Researcher: The target is a low molecular weight phosphotyrosine protein phosphatase from an arthropod, with this sequence: MSNTKKKALFICLGNICRSPIAEGVFQKTVNDLNLGDEWEIDSAAIGGWHVGNPPDWRALDTLKKHNVPYNNHARQITAADFNYYDYIFGMDEANMKDLNKRAPKDSKAKLLLFGDFDPQGDRIIRDPYYDSDSKGFEKCYEQSVRCSKGFLEHIQKEEK

The starting design is a 75-residue minibinder: GEERIMREARAYLRREGVSPAARREAERIIRRIIAARDDEDARYDLMVELRDFLLDHQGGNHEPFDLLRYIRENN

The predicted pose of the binder on its target:
């Protein structure tokens, strides 16, 4: 396998609302920057409740309205993921707590709060599953765009 | 209304085998969710509280999200 790509995994509680949006947006962001060949991107859930399911229809609708392709399905994070991915992003502090608890002692992934890369300082990507409409999904999209760009700028600076 | 939502919630909790004590507590939280329908922040927090409660009291089944979805869509 000649895969020398940087590897990013986006995590939320169920992998049907926030992390699908973050995954799709990050993939589109790197593609728009002509960096798509340099990245392998996936998403997964802390919990197994929705394994095999497509994202919430509100997440898919939001991605479609912004012309972000997406056809992945929910899966649960595994111990192997912590040594396969270079970066594992949580959406909120509860995700970060769960990731740190689950990480094996030999984990090589950097566990990062995705919102830390938002230049507007909106650090928490709130779980919109419990909203009665799609407004929280649109906010998640907007945060994901800013965080994707902010993260890529951050790693560019570190590489210099 | 509240009566319809509570009837469906009780039926759900019985089908999932939730204990009588846990059903009473879940119903109490659901009534608070209904009472908070005009306060989106309070409603959201209560929905999360219900989720956490049900995950602690439904064993290994995957169905707390069916009830949560029902309440979200019908309140």

Where do the two meet?

Modeller: Every structure and outcome discussed here comes from computational prediction, and none from measurement. The site is made mostly of target loops, which present the aromatic residues Trp49, His50, Tyr129 and Tyr130. On the binder's third helix, Tyr44, Met47, Val48 and Arg51 gather around target Tyr130. Tyr44 also lies against target Arg126 and Asp127, with a hydrogen bond to the Asp127 backbone. Arg51 touches target Leu13 and hydrogen-bonds to Tyr130, while binder Leu55 rests on target Trp49.

On the binder's fourth helix, Phe65 meets target Trp49, His50 and Tyr129, and its backbone hydrogen-bonds to Tyr129. Binder Arg72 bonds to the Tyr129 backbone, touches target Tyr130 and Asp131, and sits near the positive charge of target Arg58.

Researcher: Each step mutates the template, meaning the best binder so far, and is compared with it. What does p.His62Gln do?

Modeller: It is predicted to be harmless but brings no gain, so the starting design remains the template. Binder position 62 is in a loop, where histidine and glutamine alike only graze target Trp49.

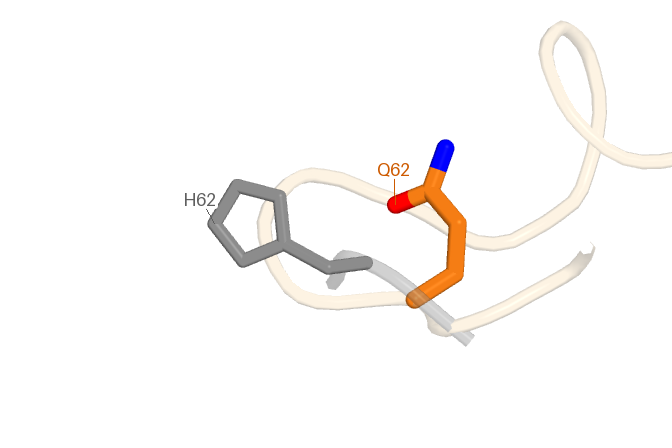
Close-up of p.His62Gln with the old binder laid onto the new pose, the old side chain gray and the new one orange; target residues, blue when shown, are too distant to be drawn. Dashes in these pictures mark polar contacts in a single prediction; the description keeps to bonds found in a majority of the models.

Researcher: What about p.Leu55Ile + p.Glu63Asn?

Modeller: This pair is predicted to be very helpful, and both mutations enter the template. On the third helix, Ile55 lies against target Trp49 as leucine did. In the binder's loop, Glu63 has no lasting contact with the target, whereas Asn63 touches Trp49 and hydrogen-bonds to its backbone. Elsewhere, binder Pro64 now meets Trp49, binder Arg43 bonds to the backbone of target Tyr130, and binder Arg72 forms a salt bridge with target Asp56. A short, neutral amide may let the loop settle beside the tryptophan, but the two mutations arrive together, so neither can take the credit alone.

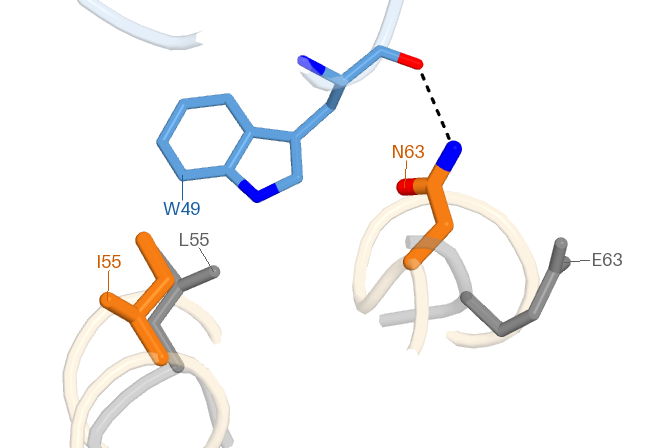
Close-up of p.Leu55Ile + p.Glu63Asn with target Trp49.

Researcher: How does p.Arg51Val + p.Pro64Thr fare?

Modeller: The prediction is that it is very harmful, and the template stays. The variant cannot be placed reliably on the target, so its contacts are unknown. In the template, Arg51 reaches target Leu13 and Tyr130, and Pro64, at the start of the fourth helix, rests on target Trp49. Valine may be too short for that reach, and threonine lacks proline's rigid ring. Either or both could be responsible.

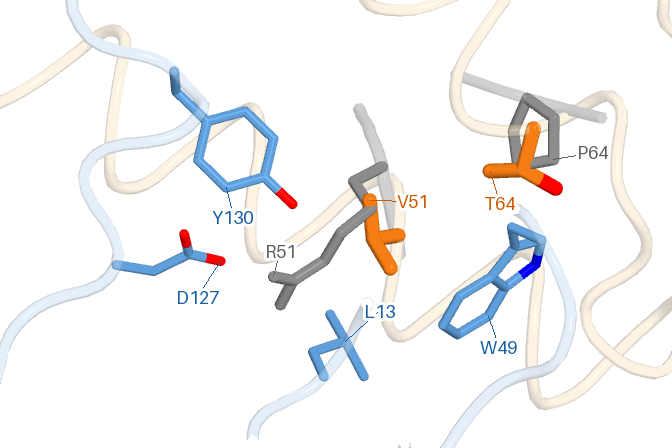
Close-up of p.Arg51Val + p.Pro64Thr with target Leu13, Trp49, Asp127 and Tyr130.

Researcher: And p.Phe65Tyr + p.Arg72Asn, both on the fourth helix?

Modeller: Together they are predicted to be harmful, and neither is kept. Tyr65 meets target Trp49, His50 and Tyr129 just as phenylalanine does. Asn72 retains the bond to the Tyr129 backbone and the contact with target Tyr130, but gives up arginine's packing against Tyr129 and its salt bridge with target Asp56. Binder Arg51 also loses its hydrogen bond to Tyr130. These losses suggest a cost from shortening residue 72, though the added hydroxyl at 65 may contribute.

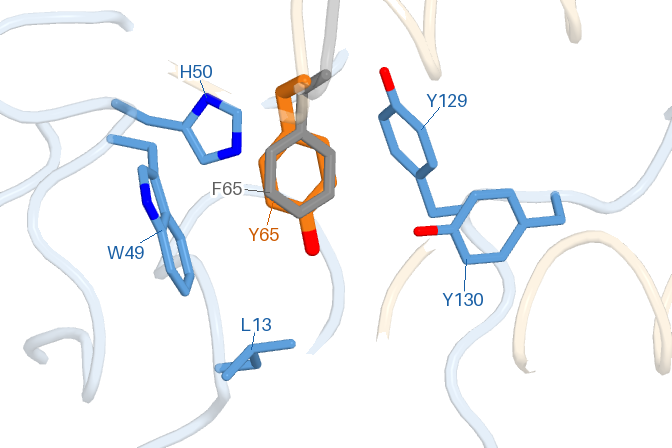
Close-up of p.Phe65Tyr with target Leu13, Trp49, His50, Tyr129 and Tyr130.

Researcher: What happens with p.Asn63Tyr + p.Arg69Phe?

Modeller: That step is predicted to be very harmful and is dropped. No dependable arrangement of the complex emerges. The template's Asn63 hydrogen-bonds to the backbone of target Trp49, and a bulky tyrosine probably cannot do so from the same loop position. Arg69, on the fourth helix, only brushes target Tyr129, but replacing its charge with a hydrophobic ring could carry a cost of its own.

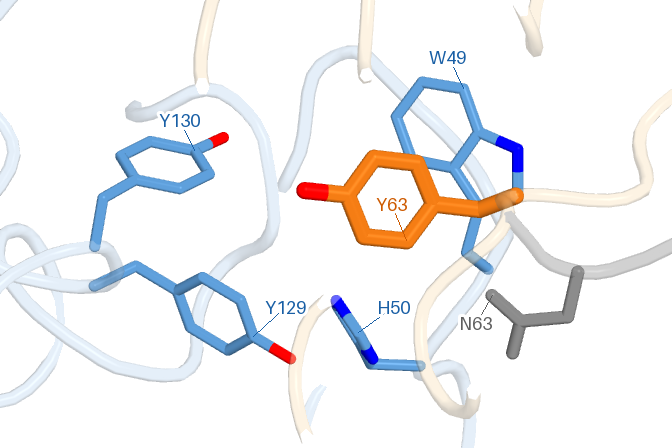
Close-up of p.Asn63Tyr, laid onto the earlier design's pose, with target Trp49, His50, Tyr129 and Tyr130.

Researcher: What comes of p.Tyr44Trp + p.Arg51Asn?

Modeller: It is predicted to be strongly harmful, so the template is unchanged. The binder's placement becomes too uncertain to describe new contacts. Tryptophan lacks the hydroxyl of Tyr44 and may fit poorly against target Arg126, Asp127 and Tyr130. Asparagine at 51, like valine, may fall short of target Leu13 and Tyr130. The effects of these two third-helix mutations cannot be separated.

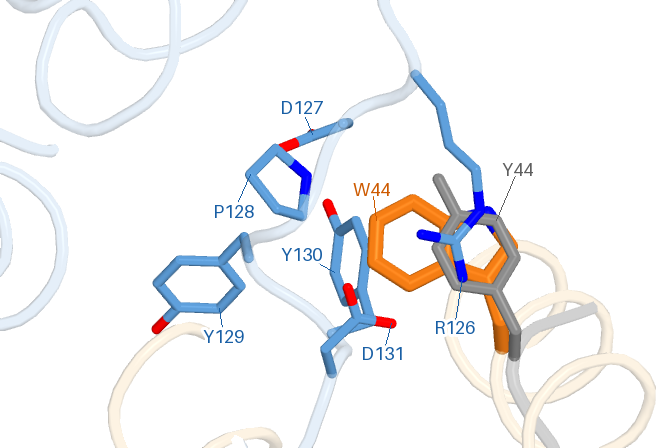
Close-up of p.Tyr44Trp, laid onto the earlier design's pose, with target residues Arg126 through Asp131.

Researcher: And p.Arg51Lys on its own?

Modeller: This mutation is predicted to be helpful, and it joins Ile55 and Asn63 in the template. Lysine keeps the packing against target Leu13 and Tyr130 without arginine's hydrogen bond to Tyr130. The bond from binder Arg43 to the Tyr130 backbone also goes, as does the salt bridge between binder Arg72 and target Asp56, so none of these appears essential. A long, positively charged side chain seems to suit position 51, perhaps because its hydrocarbon stem can lie along leucine and tyrosine. The contacts do not explain why lysine does better.

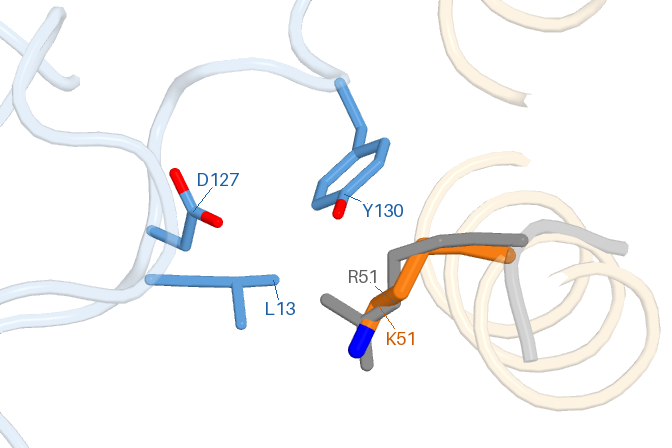
Close-up of p.Arg51Lys with target Leu13, Asp127 and Tyr130.

Researcher: What does p.Arg69Ala do?

Modeller: It is predicted to be harmless, with no advantage, and is not adopted. Arginine and alanine both make only glancing contact with target Tyr129, which suggests that the interface has little use for a long, charged side chain at this spot on the fourth helix.

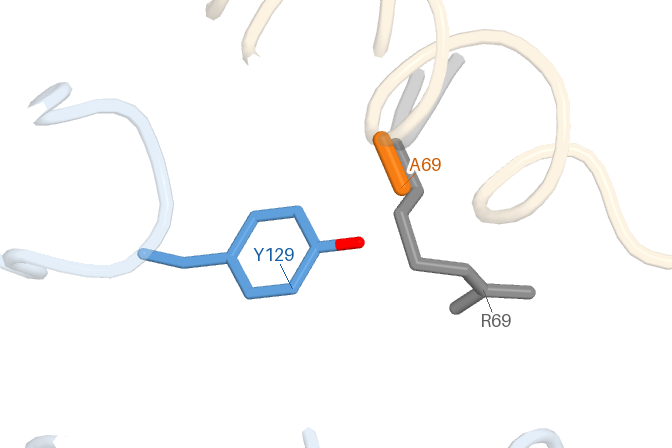
Close-up of p.Arg69Ala with target Tyr129.

Researcher: How about p.Arg72His?

Modeller: Histidine there is predicted to be very harmful, and the template keeps arginine. Arg72 lies against target Tyr129 and Tyr130 and hydrogen-bonds to the Tyr129 backbone. His72 retains only the Tyr130 contact. Removing a positive charge near target Arg58 might look attractive, but any relief seems to be outweighed by losing the hold on Tyr129. As this is a single mutation, the cost belongs to position 72.

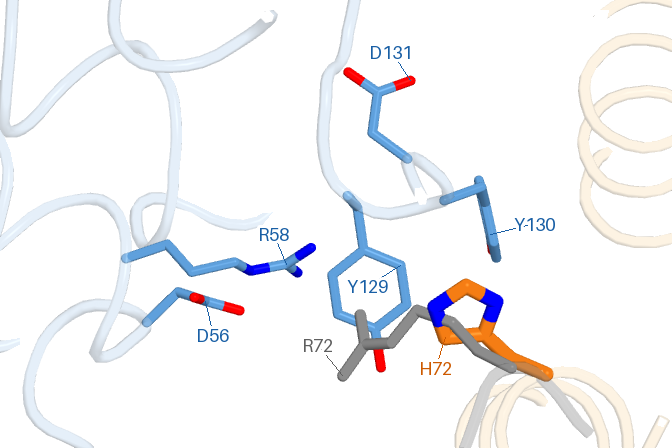
Close-up of p.Arg72His with target Asp56, Arg58, Tyr129, Tyr130 and Asp131.

Researcher: What is the result of p.Ile55Val + p.Phe65Arg?

Modeller: Very harmful, according to the prediction, and the pair is set aside. The variant has no trustworthy position on the target. In the template, both residues touch target Trp49, and Phe65 also meets target His50 and Tyr129. Valine trims the hydrophobic surface at 55, while arginine puts a flexible, charged chain where a flat ring sits among other rings. Either change might disrupt that packing.

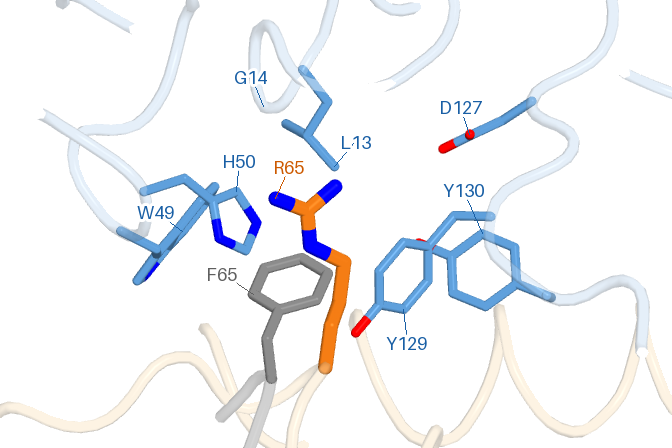
Close-up of p.Phe65Arg, laid onto the earlier design's pose, with target residues including Trp49, His50 and Tyr129.

Researcher: And p.Gly1Ser + p.Glu2Lys?

Modeller: These are predicted to be neutral, and the template stands. They sit at the binder's amino terminus, where the first helix begins, and neither position makes sustained contact with the target before or after. That is probably why even a charge reversal is tolerated.

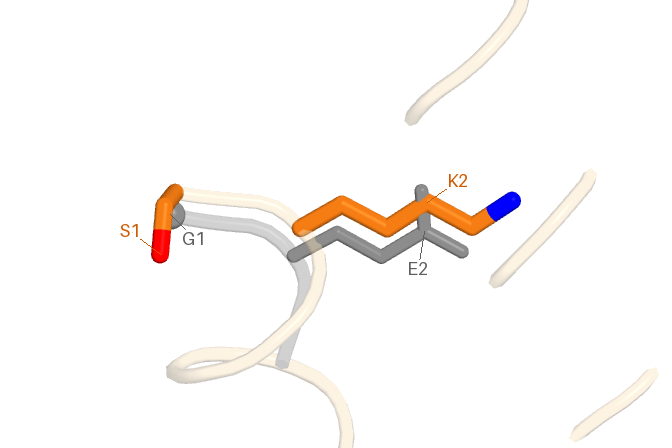
Close-up of p.Gly1Ser + p.Glu2Lys, with no target residue near enough to be drawn.

Researcher: What happens with p.Gly60Glu + p.Leu68Ile?

Modeller: The step is predicted to be harmless, though no improvement, so it is not carried forward. Binder loop position 60 has no stable contact with either residue in place. On the fourth helix, Leu68 only skims target Tyr129, while Ile68 sits against both Tyr129 and Tyr130. The added contact does not yield a better design in this pairing.

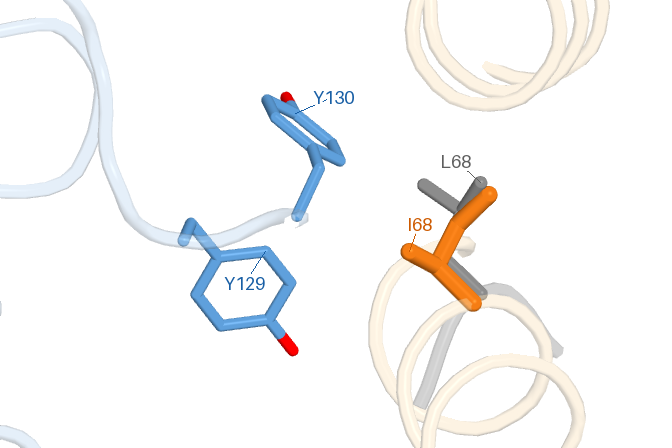
Close-up of p.Leu68Ile with target Tyr129 and Tyr130.

Researcher: How does p.Arg43Lys fare?

Modeller: Its predicted effect is neutral, and Arg43 stays. On the third helix, arginine lightly touches target Tyr130 and Ser132, whereas lysine hydrogen-bonds to Ser132. A bond at the edge of an interface competes with water, which may be why it adds no clear benefit.

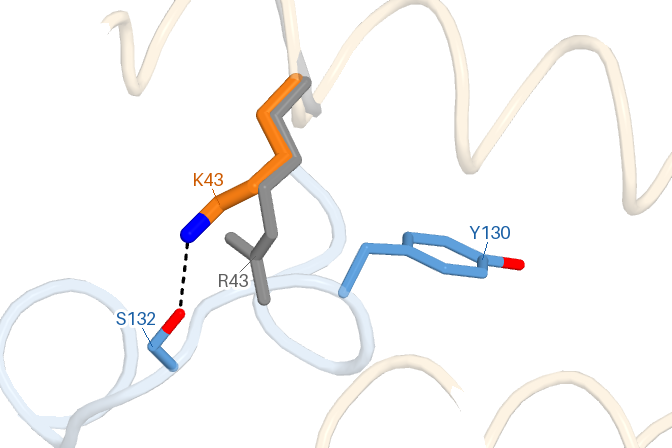
Close-up of p.Arg43Lys with target Tyr130 and Ser132.

Researcher: What does p.His62Gln do in the current template?

Modeller: Once again it is predicted to be harmless and is not taken up. Even with Asn63 next to it in the binder's loop, residue 62 has only marginal contact with target Trp49, whether histidine or glutamine.

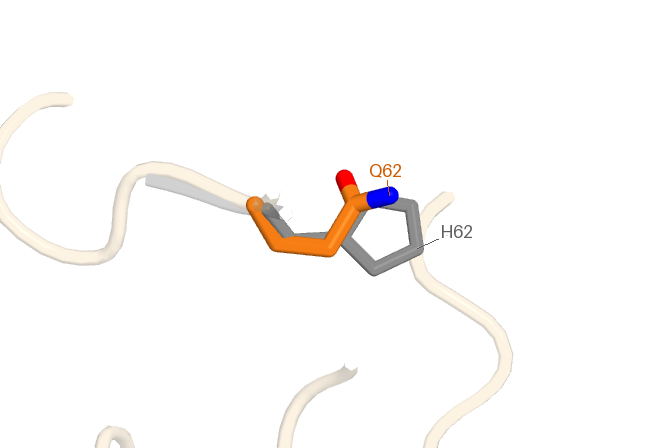
Close-up of p.His62Gln, with no target residue near enough to be drawn.

Researcher: What about p.Ile71Val + p.Glu73Asp?

Modeller: This pair is predicted to be harmful and is discarded. Neither fourth-helix position has a persistent contact with the target, before or after, yet binder Asn63 loses its hydrogen bond to the backbone of target Trp49. Both new side chains are shorter and generally less favorable in helices, so they may alter the binder's own shape. Direct contacts do not account for the result.

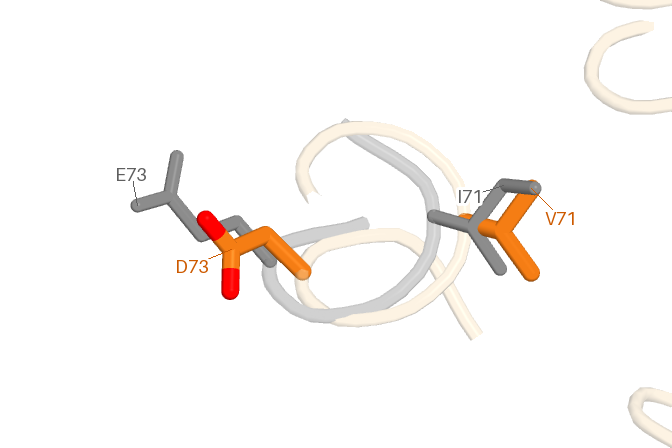
Close-up of p.Ile71Val + p.Glu73Asp, with no target residue near enough to be drawn.

Researcher: And p.Leu68Ile + p.Arg69Ala together?

Modeller: The combination is predicted to be harmless and leaves the template as it is. Ile68 again turns leucine's faint contact into packing against target Tyr129 and Tyr130, and Ala69, like arginine, hardly meets Tyr129. Both binder positions seem to allow some variation without rewarding these choices.

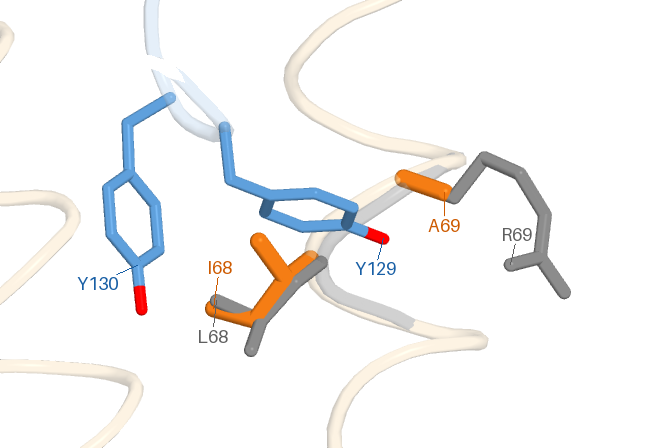
Close-up of p.Leu68Ile + p.Arg69Ala with target Tyr129 and Tyr130.

Researcher: What comes of p.Ile55Phe + p.Phe65Val?

Modeller: It is predicted to be severely harmful, and neither mutation is retained. The modelled complex is too uncertain to read contacts from. In effect, the ring and the branched side chain beside target Trp49 trade places. Phenylalanine may crowd position 55, and valine at 65 may be too small to span target Trp49, His50 and Tyr129. Both remain hydrophobic, so shape appears to matter as well.

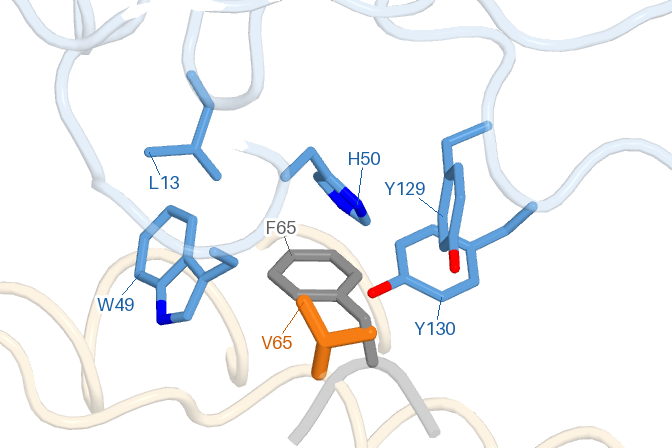
Close-up of p.Phe65Val with target Leu13, Trp49, His50, Tyr129 and Tyr130.

Researcher: How about p.Arg72Tyr?

Modeller: Tyrosine is predicted to be very harmful, so Arg72 remains. No reliable placement is found for the variant. As with histidine, a rigid ring probably cannot reproduce the way arginine lies along target Tyr129 and Tyr130 while bonding to the Tyr129 backbone. Asparagine keeps that bond and fares less badly, which fits this reading, although it comes with a second mutation and an earlier template.

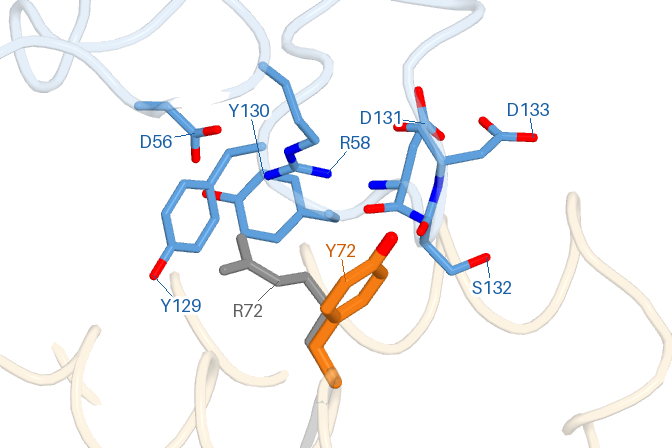
Close-up of p.Arg72Tyr, laid onto the earlier design's pose, with target residues including Asp56, Arg58, Tyr129 and Tyr130.

Researcher: Which design is best overall?

Modeller: The one carrying p.Arg51Lys + p.Leu55Ile + p.Glu63Asn. It is predicted to be far better than the starting design, and its interface is modelled with confidence. Its sequence is: GEERIMREARAYLRREGVSPAARREAERIIRRIIAARDDEDARYDLMVELKDFLIDHQGGNHNPFDLLRYIRENN

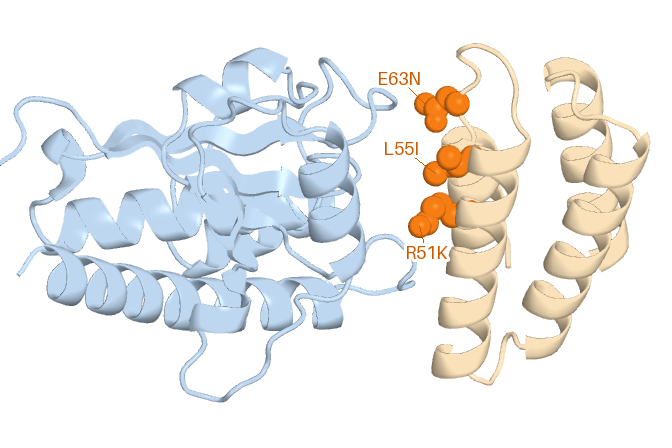
The whole final complex, with the target pale blue, the binder pale orange and the side chains that differ from the start as orange spheres.

Researcher: So what does this target want from a binder?

Modeller: The predictions favor close packing around the aromatic residues of its loops. Around target Tyr130, the binder offers Tyr44, which also bonds to the Asp127 backbone, and the hydrophobic Met47 and Val48, though none of these is varied alone. At binder position 51 the predictions favor a long side chain that reaches target Leu13 and Tyr130, with lysine ahead of arginine.

Around target Trp49, they favor a branched hydrophobic residue at 55, a small amide at 63 that bonds to the target backbone, proline at 64, and a phenyl ring at 65 that also meets target His50 and Tyr129. All of that rests on paired mutations. The evidence is more direct for Arg72, which holds the Tyr129 backbone and is favored despite the nearby target Arg58.

The predictions argue against rings at 72, and against the combinations that shorten 51, enlarge 63, remove the ring at 65, or trim 71 and 73. The substitutions seen at 1, 2, 43, 60, 62 and 68 are tolerated without gain, as is alanine at 69. Overall, they favor preserving the fit around target Trp49, Tyr129 and Tyr130 over simply adding contacts.